# An antibody against a DUF1905 domain, mutant by mutant

The target was a DUF1905 domain-containing protein from the Patescibacteria group, possibly a single domain of it. Its site consisted mostly of strands and loops rich in aromatic side chains.

Target sequence: MKVFAIHGKVWKYEGPAGWYFVYVDKKISEKLREEKSAKRVAWGYIQIRAKVGKTSWDTTVFPTKEGPYLLAIKASVRKKEGIDEGDTVRVACTLL

The binder was an antibody Fv, with its heavy chain (HC) and light chain (LC) each numbered sequentially. Residues without a chain label belong to the target.

Starting sequences: VH: QVQLQESGPGLVKPSETLSLTCTVSGSSISGYDWHWVRQPPGKGLEGLGVILSDGSTDYNSALMSRVTISKDNSKSQVSLKMSSLTAADTAVYYCARISYTEGDIVWGQGTTVTVSS VL: DIQMTQSPSSLSASLGDRVTISCSASQGGLNPVNWYQQKPDGTVKLLIYYDIMLKSGVPSRFSGSGSGTDYTLTISSLQPEDIATYYCQQGYDYVMTFGGGTKLEIK

Structure prediction before any mutation:
Amino acid sequence: MKVFAIHGKVWKYEGPAGWYFVYVDKKISEKLREEKSAKRVAWGYIQIRAKVGKTSWDTTVFPTKEGPYLLAIKASVRKKEGIDEGDTVRVACTLL
Amino acid sequence: QVQLQESGPGLVKPSETLSLTCTVSGSSISGYDWHWVRQPPGKGLEGLGVILSDGSTDYNSALMSRVTISKDNSKSQVSLKMSSLTAADTAVYYCARISYTEGDIVWGQGTTVTVSS
Amino acid sequence: DIQMTQSPSSLSASLGDRVTISCSASQGGLNPVNWYQQKPDGTVKLLIYYDIMLKSGVPSRFSGSGSGTDYTLTISSLQPEDIATYYCQQGYDYVMTFGGGTKLEIK
Repeated sequence: MKVFAIHGKVWKYEGPAGWYFVYVDKKISEKLREEKSAKRVAWGYIQIRAKVGKTSWDTTVFPTKEGPYLLAIKASVRKKEGIDEGDTVRVACTLL
Repeated sequence: QVQLQESGPGLVKPSETLSLTCTVSGSSISGYDWHWVRQPPGKGLEGLGVILSDGSTDYNSALMSRVTISKDNSKSQVSLKMSSLTAADTAVYYCARISYTEGDIVWGQGTTVTVSS
Repeated sequence: DIQMTQSPSSLSASLGDRVTISCSASQGGLNPVNWYQQKPDGTVKLLIYYDIMLKSGVPSRFSGSGSGTDYTLTISSLQPEDIATYYCQQGYDYVMTFGGGTKLEIK
């Protein structure tokens, strides 16, 4: 699997940093764990190119104990695309 | 409970080859990434390299000509070899396991290696 | 090659103080920063992963922040058990790259 889509609600991580995340669907996450072509950095983070609306950026998704991977949506992307907590987003992701 | 224990010679002469073993209990070798990290006396941690779950390796660019990391699933062991030792290689050596599924790390206790004439 | 510059190299503070440790990467990028605590006996444990995520079981007085090339570990109220050396780490390749460490002592 080289391309996948994220479709989910944006939520805010509770903490002083105030980061915003969306979950990668559980079935996609199971496939990502087994994807041999994925470029992994230390800690199993997977390098991707993400696109939401008109904005693309390079980033990572990281695993959770509960199973789904997480994607952080950085502040510059949220500002450009008008993304707030609680919004449902569609993010096109390409493995790098 | 996962436990990692490094073992090796303790004292090695310059120009010789260091061989260290990380013995793993409570975990399989397969399915994880295995790191070696060292710490010279009074200095910080330095990553040496990793053997990935698929058996591929990556090494610190400053050391890559001298370092080999391997694993043996049947013995529950991860190994480090480092050739052409100098006094600068004196350090505590740690192994570490990274779990992709949990985003977690388990460290070994460390073993002291002294390189001296 | 990524270089991680950590400051200060040592720090002395009183119990209850707010402590801030800084880490700067020579280049920004895709790879998040992790923070480790090394106790005087040499035991190393993870505190913070992915810049800000508190590892389960780590006290809430620890927090991480930062972006791009500049990262911070904060201890909101210093406790006696926080005597340790703290390391930032970035794994942008597969090999771990650590900062030089910050030795924290209590007055």

All structures and binding changes here were computed, and none was checked by experiment. Each mutant was compared with the working design, the best so far. Initially that was the starting antibody, which the modelling could not place reliably on the target.

## Across the binding loops

Arginine in place of LC Gly91, in CDR-L3, was predicted to weaken binding. It put a long, charged side chain where there had been none, but neither version had a dependable pose to explain the loss.

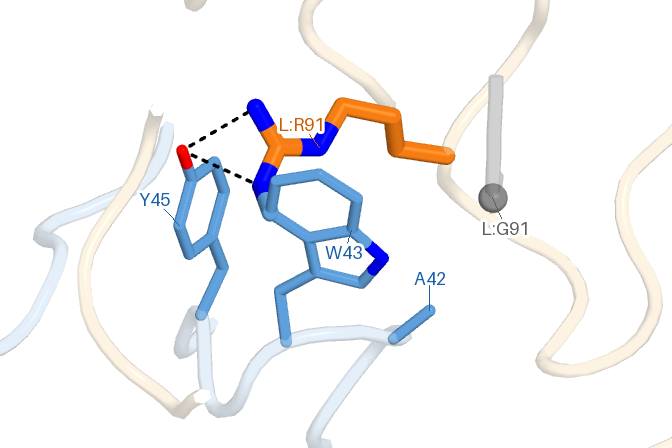
Arginine replacing LC Gly91 near Ala42, Trp43 and Tyr45, with the old side chain gray, the new orange and target residues blue. Each close-up shows one of several predicted models, with close polar atoms joined by dashes; the discussion ignores those that don't recur across predictions.

Glutamine in place of HC Glu102 (CDR-H3), with phenylalanine in place of LC Tyr94 (CDR-L3), was inferior by the score. A charge and a hydroxyl went together, and the placement stayed uncertain.

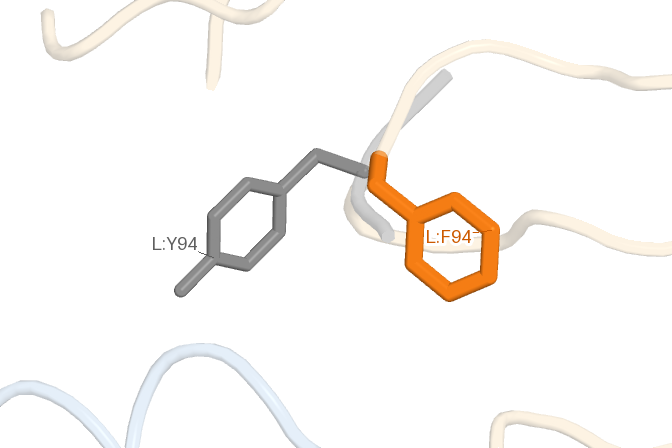
Phenylalanine replacing LC Tyr94, with the old binder laid onto the new pose and no target residue close enough to draw.

Phenylalanine in place of LC Tyr50, in CDR-L2, was predicted to weaken binding. Only a hydroxyl was removed, though no trustworthy contacts showed why that mattered.

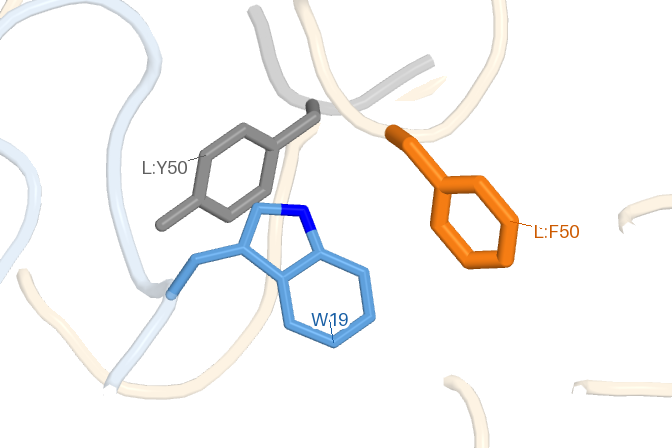
Phenylalanine replacing LC Tyr50 near Trp19, with the old binder laid onto the new pose.

Phenylalanine in place of HC Tyr100 (CDR-H3) and tryptophan in place of LC Asp51 (CDR-L2) left the score about level. The pose remained unresolved, and the pair was not kept.

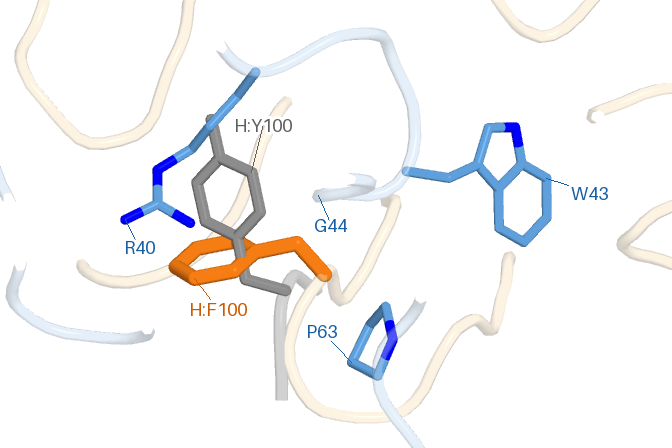
Phenylalanine replacing HC Tyr100 near Arg40, Trp43, Gly44 and Pro63.

Within CDR-L2, lysine in place of LC Asp51 plus tyrosine in place of LC Met53 was inferior by the score. The effects of the reversed charge and the new ring could not be separated.

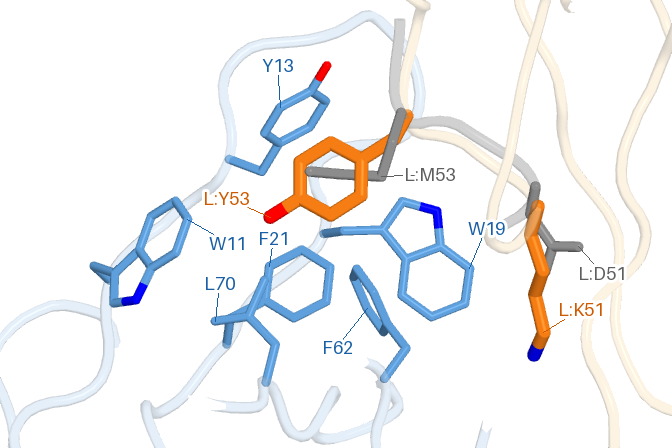
Lysine at LC 51 and tyrosine at LC 53, with Tyr13, Trp19, Phe21 and Phe62.

Leucine in place of both HC Ile105 (CDR-H3) and LC Asp51 was predicted to weaken binding. Again there was no reliable interface to interpret, and the starting antibody remained the working design.

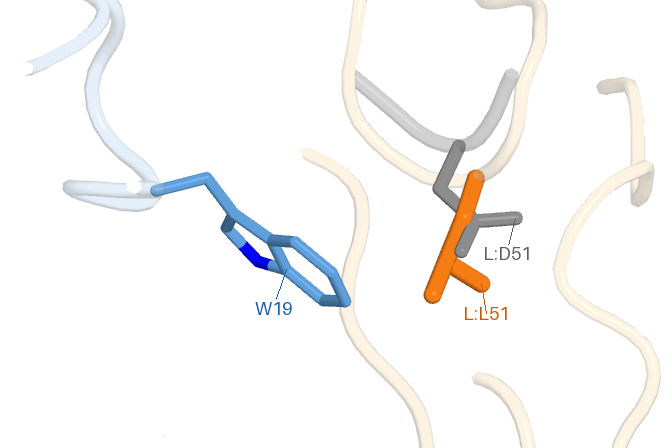
Leucine replacing LC Asp51 near Trp19.

## CDR-L1 and CDR-L3

Tyrosine in place of LC Pro32 (CDR-L1), together with phenylalanine in place of LC Tyr94, was far superior by the score. A credible pose appeared. LC Tyr32 rested against Tyr45 and Thr60 and hydrogen-bonded to Thr60, a dual role that proline cannot play. LC Phe94 covered the small nonpolar side chains of Val41 and Ala42. Neither mutation could be credited alone, and both entered the working design.

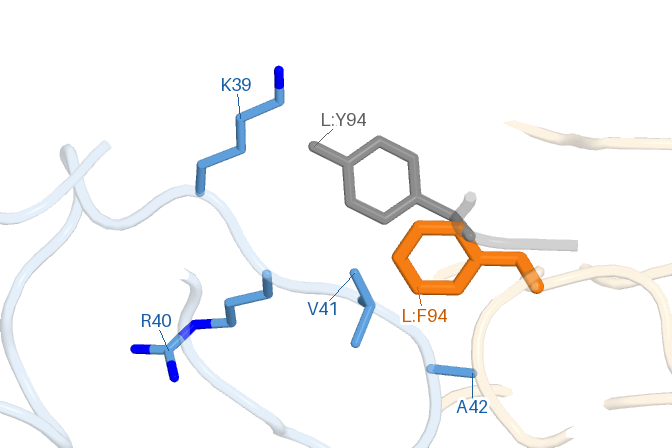
Phenylalanine replacing LC Tyr94 beside Lys39, Arg40, Val41 and Ala42.

## CDR-H3 and CDR-L2

Serine in place of HC Thr101, with valine in place of LC Ile52, was predicted to strengthen binding. The threonine's backbone hydrogen bond to Arg33 disappeared, and serine only grazed Arg33, Pro63 and Thr64. Valine kept isoleucine's contacts with Ala17 and Trp19 but lost Tyr13 and Phe21. Meanwhile HC Tyr100 settled against Trp43, so the smaller side chains may have allowed a better fit elsewhere. Both were carried forward.

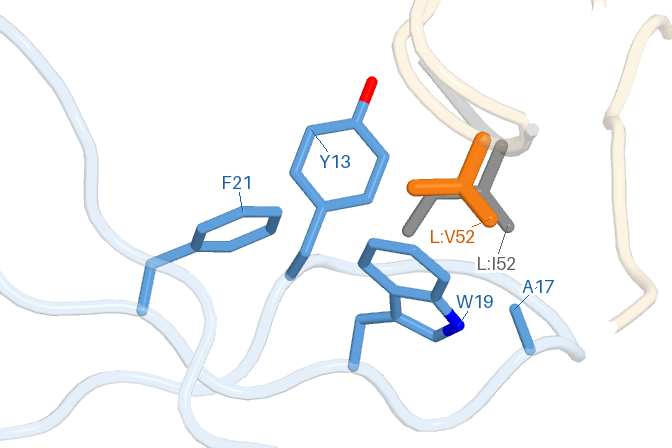
Valine replacing LC Ile52 among Tyr13, Ala17, Trp19 and Phe21.

Phenylalanine in place of LC Asp51 was predicted to weaken binding sharply. Aspartate had lain against Trp19, while the mutant could not be placed reliably. A neighboring tryptophan evidently did not guarantee that another ring would fit.

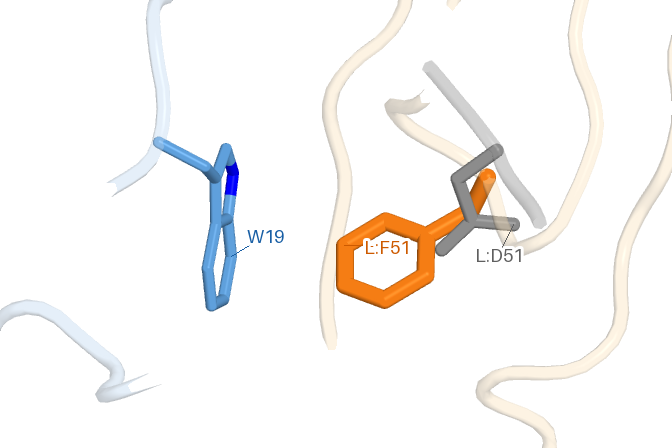
Phenylalanine replacing LC Asp51 next to Trp19.

Asparagine in place of HC Asp104 and glutamate in place of LC Asp51 made a mutant that was inferior by the score. Asparagine still just brushed Trp43, and glutamate still met Trp19. LC Tyr49 lost contact with Phe62, hinting at a small shift that either mutation could have caused.

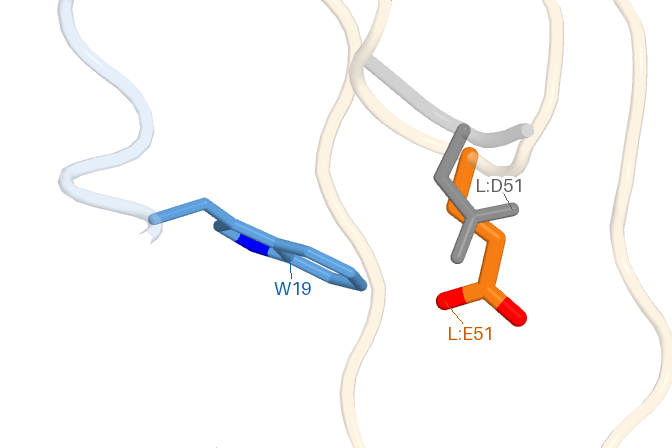
Glutamate replacing LC Asp51 next to Trp19.

## The light chain face

Serine in place of both LC Val52 and LC Tyr92 was far inferior by the score, and the pose became uncertain. Valine had contacted Ala17 and Trp19, while tyrosine had leaned on Val41 and shared a backbone hydrogen bond with Ala42. Small, polar serines probably supplied too little nonpolar surface at one or both positions.

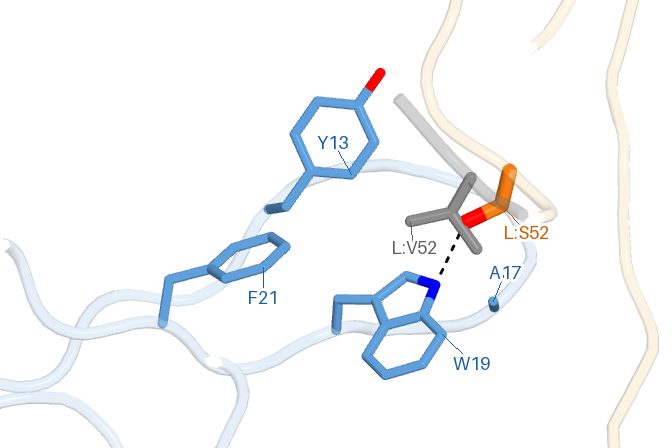
Serine replacing LC Val52 among Tyr13, Ala17, Trp19 and Phe21.

With leucine in place of LC Tyr32, binding was predicted to weaken greatly. The tyrosine had touched Val41, Tyr45 and Thr60 and hydrogen-bonded to Thr60, whereas the mutant had no dependable placement. Leucine, like the original proline, lacks an aromatic ring and a hydroxyl, suggesting that one or both mattered.

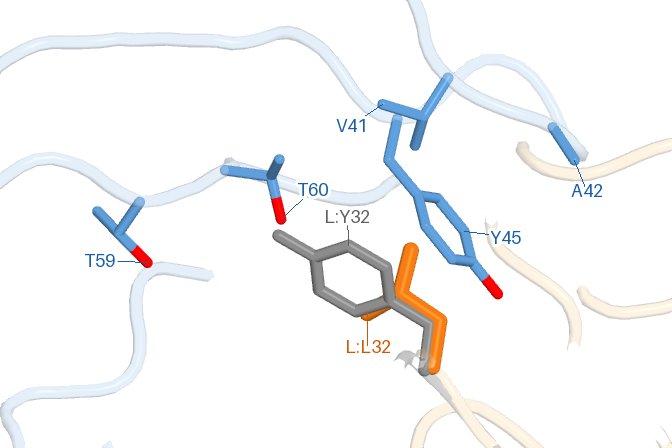
Leucine replacing LC Tyr32, laid onto the earlier pose, with Val41, Tyr45 and Thr60.

## CDR-H3 beside Trp43

Glutamine in place of HC Gly103 was predicted to strengthen binding. Glycine had only skimmed Trp43 and Pro63. Glutamine reached far enough to hydrogen-bond to the Trp43 backbone and lie against Pro63. That apparently outweighed the loss of contact between LC Tyr32 and Val41, and between LC Tyr49 and Phe62. This mutant became the working design.

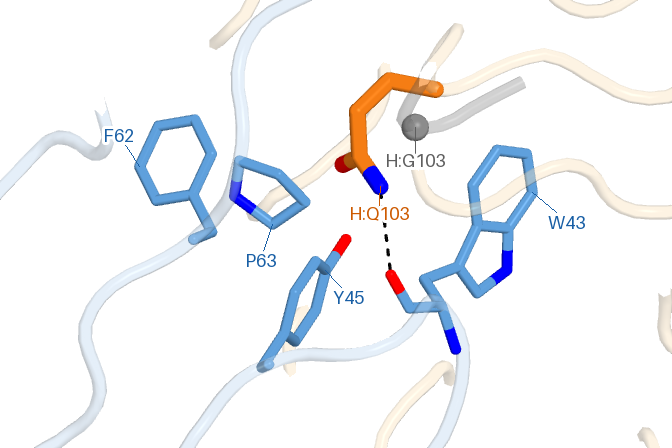
Glutamine replacing HC Gly103 near Trp43, Tyr45, Phe62 and Pro63.

## The aromatic patch and the Val41 strand

Lysine in place of LC Met53 was far inferior by the score, leaving no credible pose. Methionine had nestled among Tyr13, Phe21 and Phe62. Lysine is similarly flexible, but its charge was probably costly to bury among those rings.

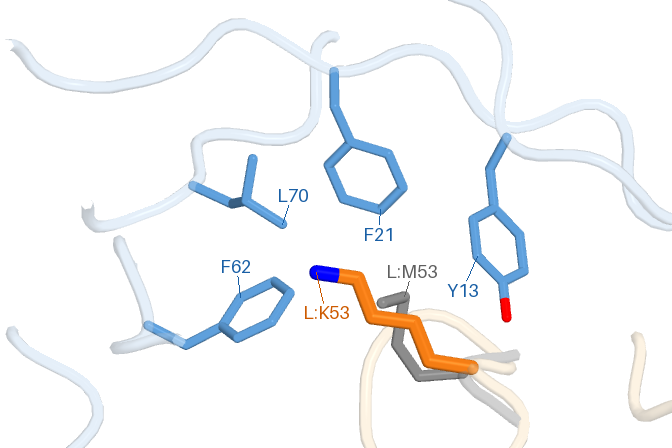
Lysine replacing LC Met53, laid onto the earlier pose, with Tyr13, Phe21, Phe62 and Leu70.

Methionine in place of LC Asp51 was predicted to weaken binding. Contact with Trp19 persisted, but neighboring LC Tyr50 lost its hydrogen bond to the Thr60 backbone while gaining contact with Phe21. The mutation may have nudged that tyrosine out of a better position.

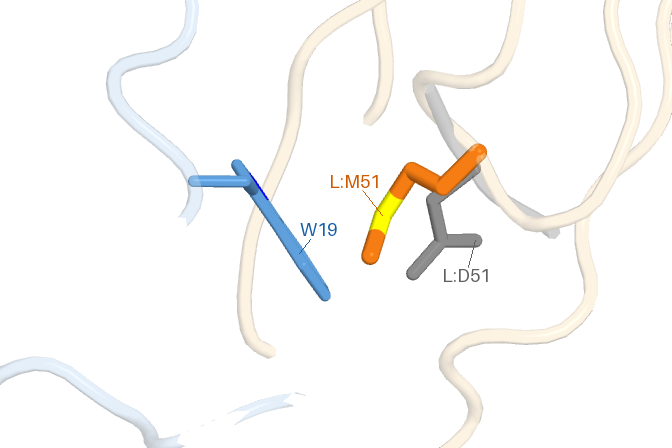
Methionine replacing LC Asp51 next to Trp19.

Isoleucine in place of LC Phe94 was predicted to weaken binding substantially. Its contacts moved from Val41 and Ala42 to Arg40 and Val41. HC Ser101 gained a backbone hydrogen bond with Lys65, and LC Leu30 reached Gln47, but these did not compensate. The flat ring probably suited this strand better than a branched chain.

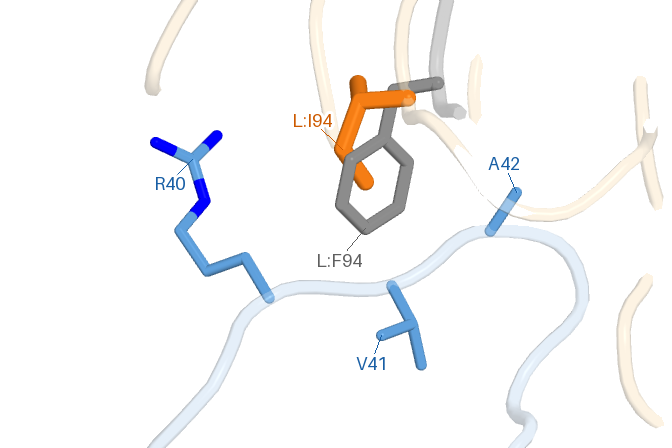
Isoleucine replacing LC Phe94 beside Arg40, Val41 and Ala42.

Valine in place of HC Ile98, combined with lysine in place of LC Met53, was far inferior by the score. Isoleucine had contacted Trp43 and methionine the aromatic patch, but the mutant's placement was unreliable. Lysine alone had already caused a large drop, so valine's effect remained unknown.

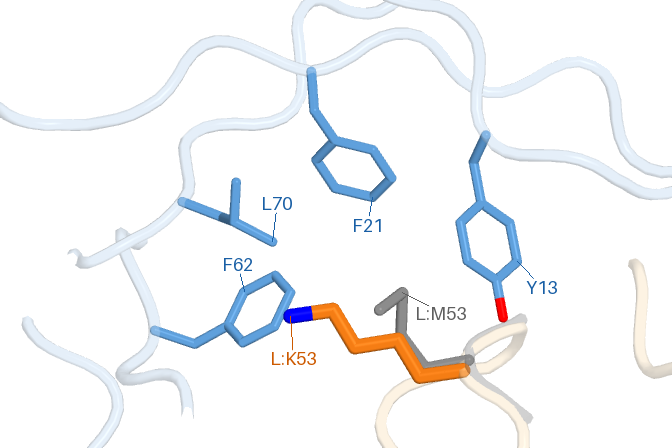
Lysine replacing LC Met53, laid onto the earlier pose, among Tyr13, Phe21, Phe62 and Leu70.

## What this target wants

The best design carried HC Ser101 and Gln103, with LC Tyr32, Val52 and Phe94. It was far superior to the start by the score, with a confidently predicted interface.

Final sequences: VH: QVQLQESGPGLVKPSETLSLTCTVSGSSISGYDWHWVRQPPGKGLEGLGVILSDGSTDYNSALMSRVTISKDNSKSQVSLKMSSLTAADTAVYYCARISYSEQDIVWGQGTTVTVSS VL: DIQMTQSPSSLSASLGDRVTISCSASQGGLNYVNWYQQKPDGTVKLLIYYDVMLKSGVPSRFSGSGSGTDYTLTISSLQPEDIATYYCQQGYDFVMTFGGGTKLEIK

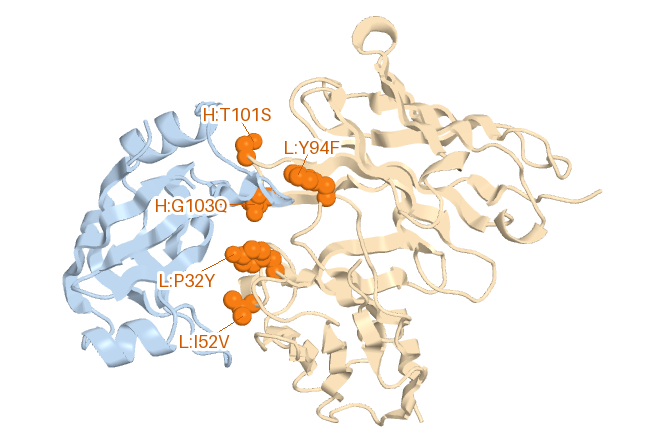
The final complex, with the target pale blue, the binder pale orange and side chains that differ from the start as orange spheres.

The predictions favored surrounding Trp43 with nonpolar and aromatic side chains, supplied by HC Ile98, Tyr100 and Ile105 and LC Leu46, while HC Gln103 hydrogen-bonded to its backbone. Around Tyr45 and Thr60 they favored tyrosines at LC 32 and 50, which combined ring contacts with hydrogen bonds.

The Val41 and Ala42 stretch suited aromatic residues at LC 92 and 94. The patch of Tyr13, Phe21 and Phe62 suited uncharged, flexible LC Met53, while Ala17 and Trp19 accommodated compact LC Val52. No replacement tried at LC 51 yielded a design superior to one with aspartate.

The predictions argued against lysine at LC 53, bulkier side chains at LC 51 in the settled interface, serines at LC 52 and 92 together, and exchanging the rings at LC 32 or 94 for branched aliphatic chains.